# Side-chain replacements in a nanobody against Lactococcus Spx

A tyrosine on a strand of the Lactococcus regulatory protein Spx marked this site, among hydrophobic side chains bordered by lysines and an arginine. The binder was a nanobody. All structures and changes in binding described here were predicted, not measured.

Target sequence: MITLYYDLSSNSCKQALTWLKKHGIEYEMKRISKISEIDLMNVLALTENGFSDILKRPSRVNTQSREELRKIEMMNFTDGIRFISHHTHLLKTPIIFENNKLTIGYNAENMRIFLSRDYRNIEIL

Starting nanobody: QLQLVESGGGLVQAGGSMRLSCAASRNIDHYIVGWHRQAPGKQRELVAKINLFGADYADSVKGRFTISRDNTKNTVYLQMNSLKVEDTAVYYCAAREFDGTRYYWGQGTQVTVSS

Modelled complex:
Amino acid sequence: MITLYYDLSSNSCKQALTWLKKHGIEYEMKRISKISEIDLMNVLALTENGFSDILKRPSRVNTQSREELRKIEMMNFTDGIRFISHHTHLLKTPIIFENNKLTIGYNAENMRIFLSRDYRNIEIL
Amino acid sequence: QLQLVESGGGLVQAGGSMRLSCAASRNIDHYIVGWHRQAPGKQRELVAKINLFGADYADSVKGRFTISRDNTKNTVYLQMNSLKVEDTAVYYCAAREFDGTRYYWGQGTQVTVSS
């Protein structure tokens, strides 16, 4: 089951969900604000560059968030995970993963890693 | 915890239109909300569902029914056009959180399509 961590206001989340629906791919949605430390650790293990791959760009956030991002640069892995779990507004959305497959944000070519999944059944909510 | 109240049902001539409403007792932004129907002697079936990211329809109603939501009123609508006698049923509003397994149901509203 593909897991998609979403934010209600994210256009990239809407695009990713539209893509998954178009391709009939089954997924479950979870609020980004409720991302677990375990999921953060598992996602980070799949990234090439660690925290910078999952965090918003400093140039795209307000002053308070920019200072929070600077604090993370000075933290070890364990402290960074805990800090992020309490400051989830710093995370890029969506975060989409299953087993060893991960994509962050929306890019139609990157989404293709999820092809050959079971089709979504409309007959239930 | 979540309460759903349907309204708008009644009697309508075949070919006619009707709009159903489902009022929720709280914000539904994190919910999938849908309409099911049950005709006499038949199983309950999903007709349409909606969330903040999109809507889906059963094949039997595509092009005739439109599900929509009012973001300011915690209300979901089912616009039913080109009604057929086969659309006669009790219509139920249902909801589920995206990451939940519990279903919340309304009491139902009767829709009767006469020929």

Numbering ran sequentially along each chain, without an antibody scheme. Initially, all three binder CDR loops met that tyrosine, target Tyr6, while another patch touched the target's C-terminal tail. Each step altered the template, meaning the best design so far.

Step 1. The change was p.Asp99Thr, and the predicted verdict was destabilizing for binding. In CDR3, Asp99 had only grazed target Met29 and Lys30, and the variant could not be placed reliably. Such faint contacts explained little, although a negative charge may have suited this basic neighbourhood. The template kept aspartate.

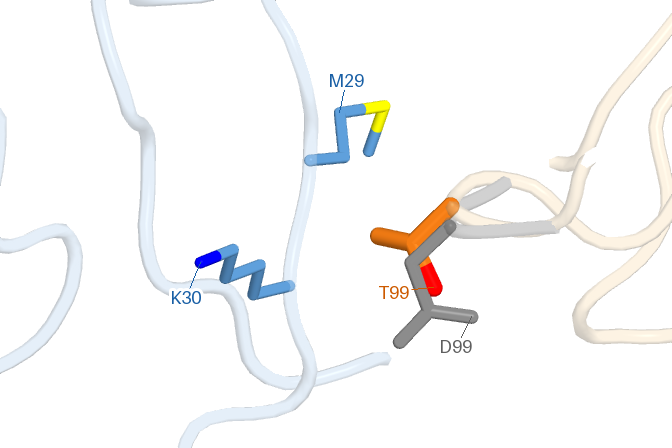
Shown on the template's pose is p.Asp99Thr, with the old side chain gray, the new one orange, and target Met29 and Lys30 blue. These views use one predicted model apiece and draw its polar contacts as dashes; the text follows the consensus of the predictions, so the two can differ.

Step 2. The replacement p.Gly54Leu was a predicted gain for binding. This CDR2 glycine had made no lasting contact, whereas leucine lay against Leu17 and Lys21 of the target helix, and binder Phe53 gained target Cys13. Covering nonpolar helix surface probably supplied the benefit. The variant became the template.

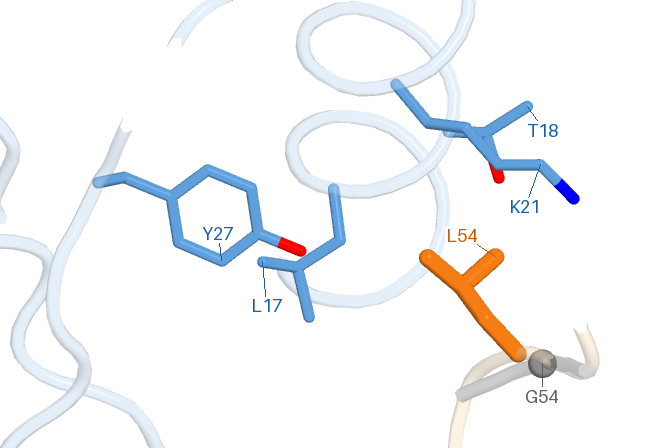
Target Leu17, Thr18, Lys21 and Tyr27 are drawn around p.Gly54Leu.

Step 3. With p.His30Gln and p.Tyr103Ile, the binder was expected to bind far less avidly. In CDR1, His30 had hydrogen-bonded to target Tyr6 and Arg31 and touched Leu8; in CDR3, Tyr103 had rested on target Leu125. No dependable arrangement emerged, and neither replacement could be blamed alone. Both were dropped.

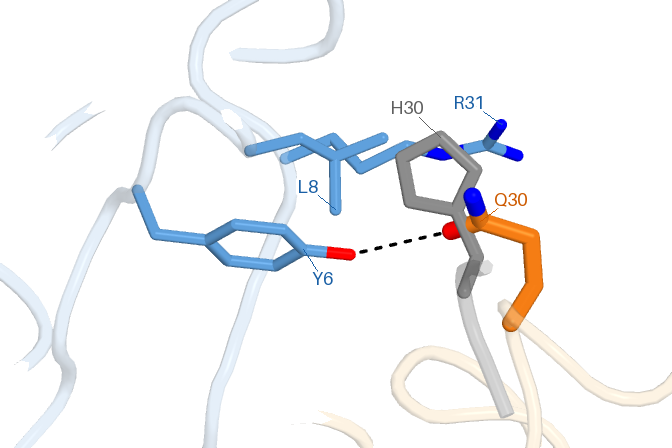
The replacement p.His30Gln appears with target Tyr6, Leu8 and Arg31.

Step 4. Carrying p.His30Ala and p.Lys49Val, the binder was predicted to bind far less readily. Alanine lacked the histidine's ring and hydrogen-bonding nitrogens. Binder Lys49 had hydrogen-bonded to the backbone of target Ile124 and touched Leu125. Either loss could have mattered, but the new geometry was uncertain. The template stood.

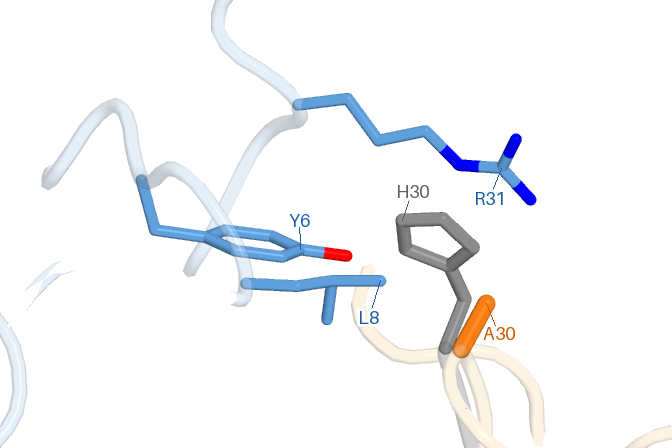
On the template's pose, p.His30Ala appears beside target Tyr6, Leu8 and Arg31.

Step 5. The changes were p.Leu52Ile and p.Phe53Ala, and the computed verdict was strongly destabilizing. In CDR2, Leu52 had touched target Leu8, while Phe53 had nestled among target Tyr6, Cys13, Lys14, Leu17 and Met29. The variant found no convincing placement and was discarded. Removing the ring plausibly emptied a hydrophobic pocket, though this step did not separate the two effects.

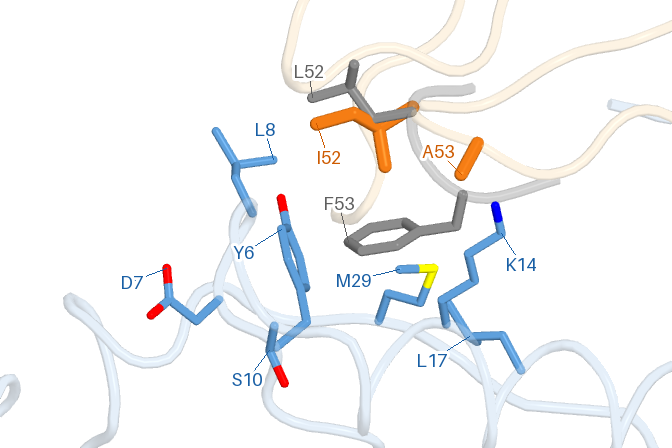
Overlaid on the template's pose, p.Leu52Ile and p.Phe53Ala appear with target Tyr6, Leu8, Lys14, Leu17 and Met29.

Step 6. On its own, p.His30Tyr was a large predicted loss for binding. Histidine had combined packing with hydrogen bonds to target Tyr6 and Arg31; tyrosine's contacts could not be established. Aromatic character alone seemed insufficient, perhaps because the larger side chain misplaced its polar group. Histidine stayed.

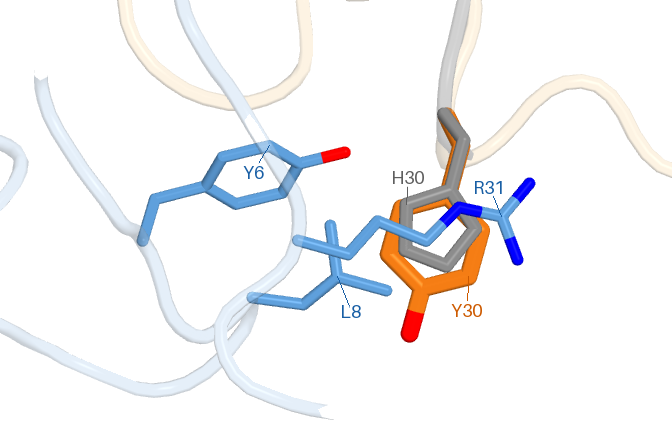
Target Tyr6, Leu8 and Arg31 frame p.His30Tyr, laid onto the template's pose.

Step 7. With p.Ala94Leu, the binder was expected to bind less avidly. Ala94, at the base of CDR3, had just brushed target Leu125, and the variant's orientation was unresolved. The added bulk may have disturbed the loop, but the contacts offered no clear explanation. Alanine was retained.

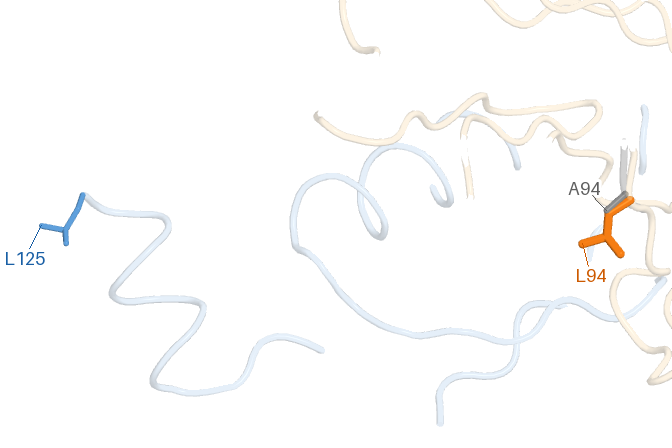
The replacement p.Ala94Leu is drawn with target Leu125.

Step 8. Bearing p.Phe53Tyr, the binder was predicted to bind far less readily. Phenylalanine had fitted between the target helix and target Tyr6 and Met29; tyrosine gave no trustworthy complex. Since only a hydroxyl was added, the pocket probably lacked room or a hydrogen-bond partner for it. The template was unchanged.

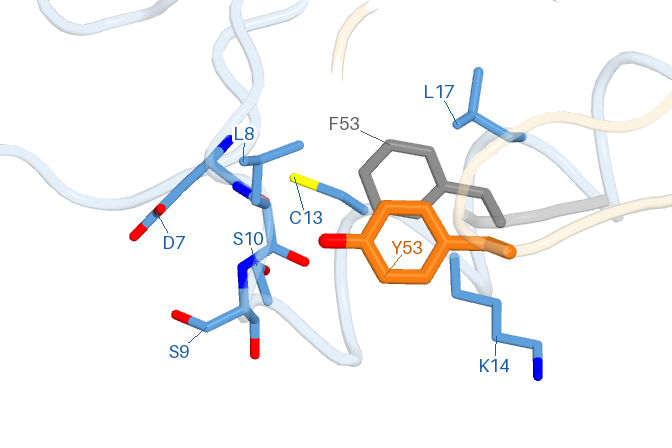
On the template's pose, p.Phe53Tyr appears among target Asp7, Leu8, Ser9, Ser10, Cys13, Lys14 and Leu17.

Step 9. The change was p.Lys49Glu, and the modelled verdict was strongly destabilizing. Binder Lys49 had lain near the like charge of target Arg120, so reversal might have relieved repulsion. However, glutamate could not donate lysine's hydrogen bond to the target Ile124 backbone, which perhaps mattered more. The variant's contacts remained undetermined, and lysine was kept.

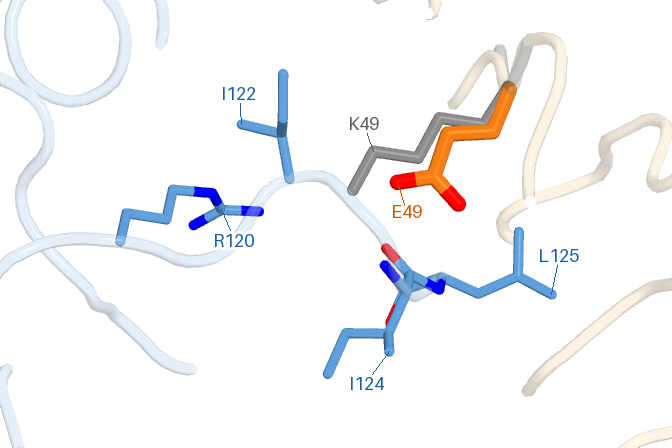
Target Arg120, Ile122, Ile124 and Leu125 accompany p.Lys49Glu, overlaid on the template's pose.

Step 10. In CDR3, p.Phe98Val was a predicted gain for binding. Valine preserved the contacts with target Tyr6 and Met29. Binder Asp99 gained a salt bridge to target Arg31 and a hydrogen bond to its backbone, while binder His30 lost its hydrogen bond to that arginine. The smaller side chain apparently let the loop settle closer. This became the template.

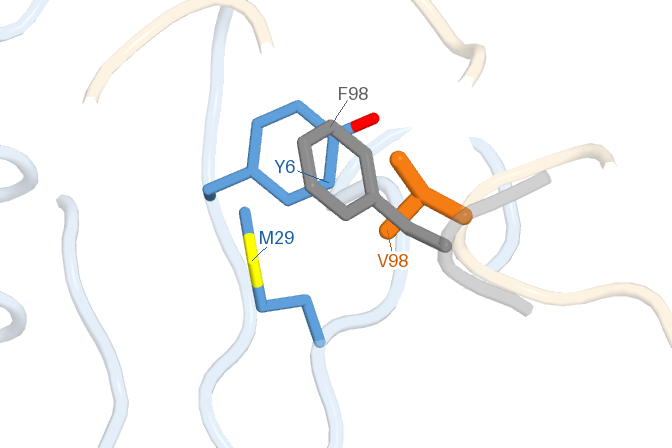
The replacement p.Phe98Val is shown beside target Tyr6 and Met29.

Step 11. With p.Asp99Ser, the binder was expected to bind far less avidly. Short, neutral serine could not reproduce aspartate's salt bridge to target Arg31, and no reliable binding mode was found. Together with the threonine result, this suggested a need for the carboxylate, which the template retained.

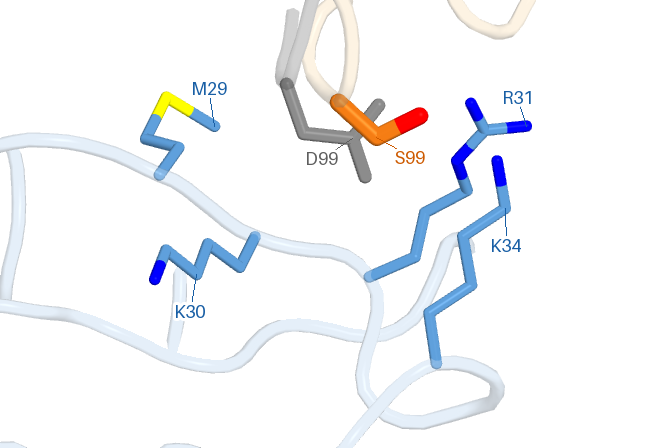
Laid onto the template's pose, p.Asp99Ser appears with target Met29, Lys30, Arg31 and Lys34.

Step 12. Carrying p.Leu52Pro and p.Tyr103Thr, the binder was predicted to bind far more readily. Leu52 had touched only target Leu8, whereas proline also reached Tyr6 and Met29. Binder Asn51 gained contact with target Met29 as binder Val98 lost it, and binder Phe53 regained target Leu8. Position 103 had no persistent contact in either the template or the variant. Proline may have shaped CDR2 favorably, but its contribution was not isolated. Both replacements entered the template.

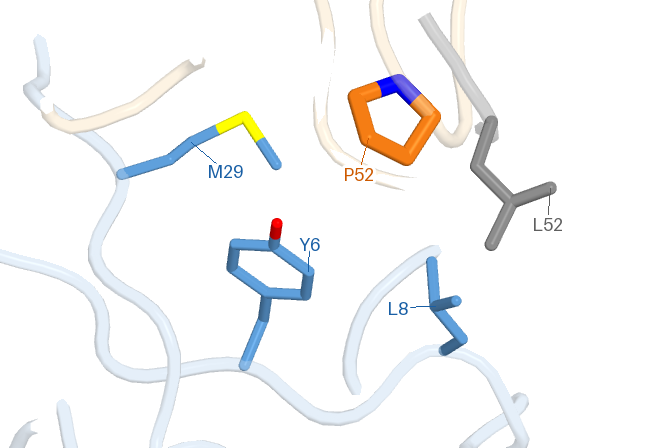
Target Tyr6, Leu8 and Met29 are drawn around p.Leu52Pro.

Step 13. The change was p.Phe53Glu, and the predicted verdict was strongly destabilizing. The ring had contacted target Tyr6, Leu8, Cys13, Lys14, Leu17 and Met29; the variant could not be positioned with confidence. Burying a charge there was presumably costly, despite the nearby lysine. Phenylalanine remained.

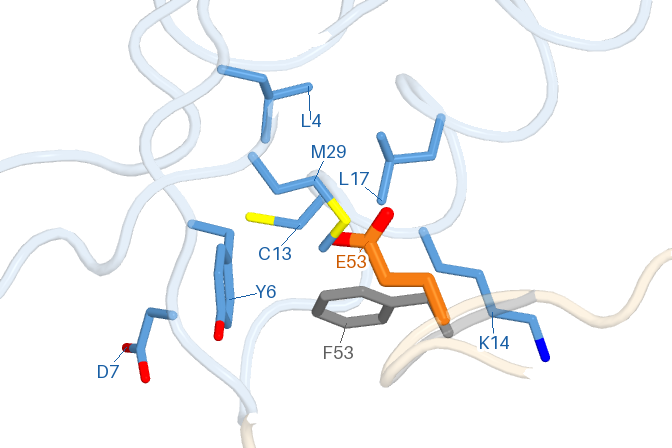
On the template's pose, p.Phe53Glu is shown with target Tyr6, Cys13, Lys14, Leu17 and Met29.

Step 14. In CDR2, p.Asn51Asp was computed to be about binding-neutral. Aspartate still touched target Met29 but lost asparagine's hydrogen bond to target Tyr27, while packing against target Lys21 passed from binder Leu54 to Asp56. That hydrogen bond seemed dispensable, or its loss was offset. The template kept asparagine.

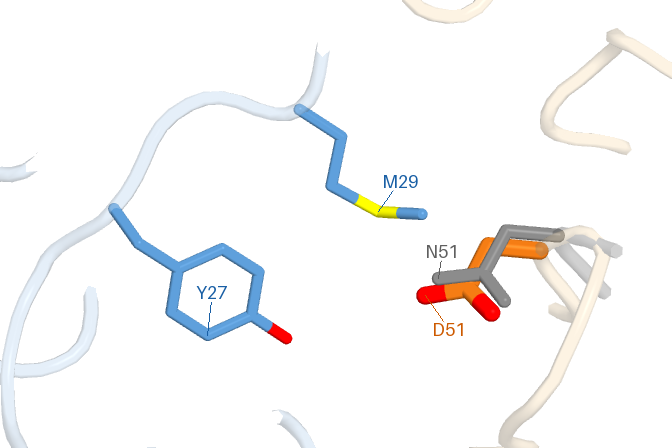
The replacement p.Asn51Asp appears beside target Tyr27 and Met29.

Step 15. With p.Glu97Gln, the binder was expected to bind much as before. The salt bridge from this CDR3 position to target Arg31 dwindled to a glancing contact. It may have been redundant, since binder Asp99 also paired with that arginine. The replacement was not carried forward.

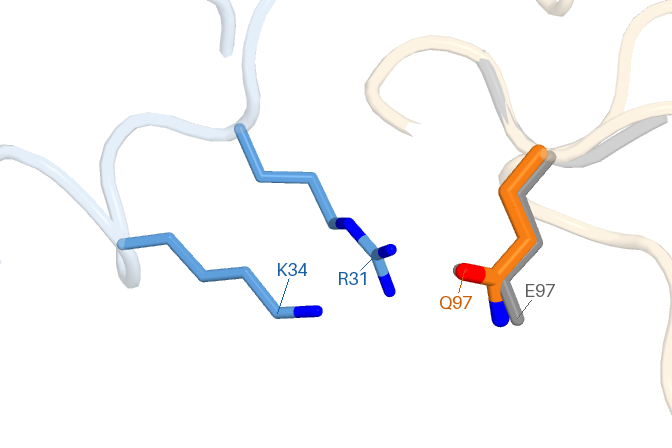
Target Arg31 and Lys34 are shown with p.Glu97Gln.

Step 16. Bearing p.Phe53Asn and p.Asp56Tyr, the binder was predicted to bind far less readily. A small amide replaced the pocket-filling ring, and tyrosine removed the charge that had paired binder Asp56 with target Lys21. No credible complex resulted. Earlier steps made position 53 a likely contributor, but the share of position 56 was unknown. Neither was adopted.

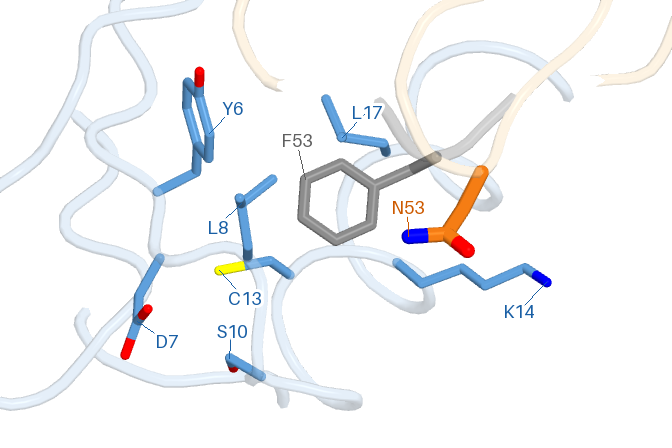
Overlaid on the template's pose, p.Phe53Asn appears among target Tyr6, Leu8, Cys13, Lys14 and Leu17.

The best design overall came from step 12 and combined p.Leu52Pro, p.Gly54Leu, p.Phe98Val and p.Tyr103Thr. Its predicted binding was far better than the starting nanobody's, and its interface was modelled with confidence.

Final nanobody: QLQLVESGGGLVQAGGSMRLSCAASRNIDHYIVGWHRQAPGKQRELVAKINPFLADYADSVKGRFTISRDNTKNTVYLQMNSLKVEDTAVYYCAAREVDGTRTYWGQGTQVTVSS

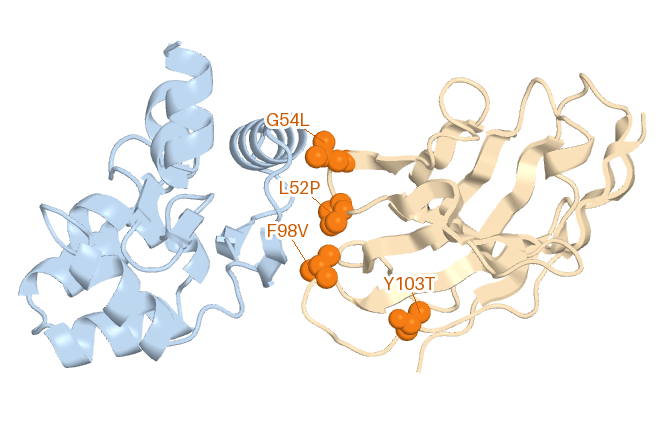
The whole final complex shows the target in pale blue and the binder in pale orange, with side chains that differ from the start as orange spheres.

The predictions favored a closely fitted hydrophobic CDR2: Phe53 between the target's helix and strands, Leu54 along the helix, and Pro52, tested only alongside Thr103, over target Tyr6, Leu8 and Met29. Beside target Tyr6, they favored a hydrogen-bonding histidine at binder position 30 and valine over phenylalanine at 98. At the basic rim, they favored Asp99 against target Arg31, whereas binder positions 51 and 97 tolerated exchanges between acid and amide. Binder Asp56 paired with target Lys21 but was never tested alone.

The changes to avoid, by these predictions, were polarity or charge at binder position 53, tyrosine at 30, loss of the acid at 99, leucine at 94 and charge reversal at 49, although the final interface no longer included the contacts of Lys49 with the target's tail.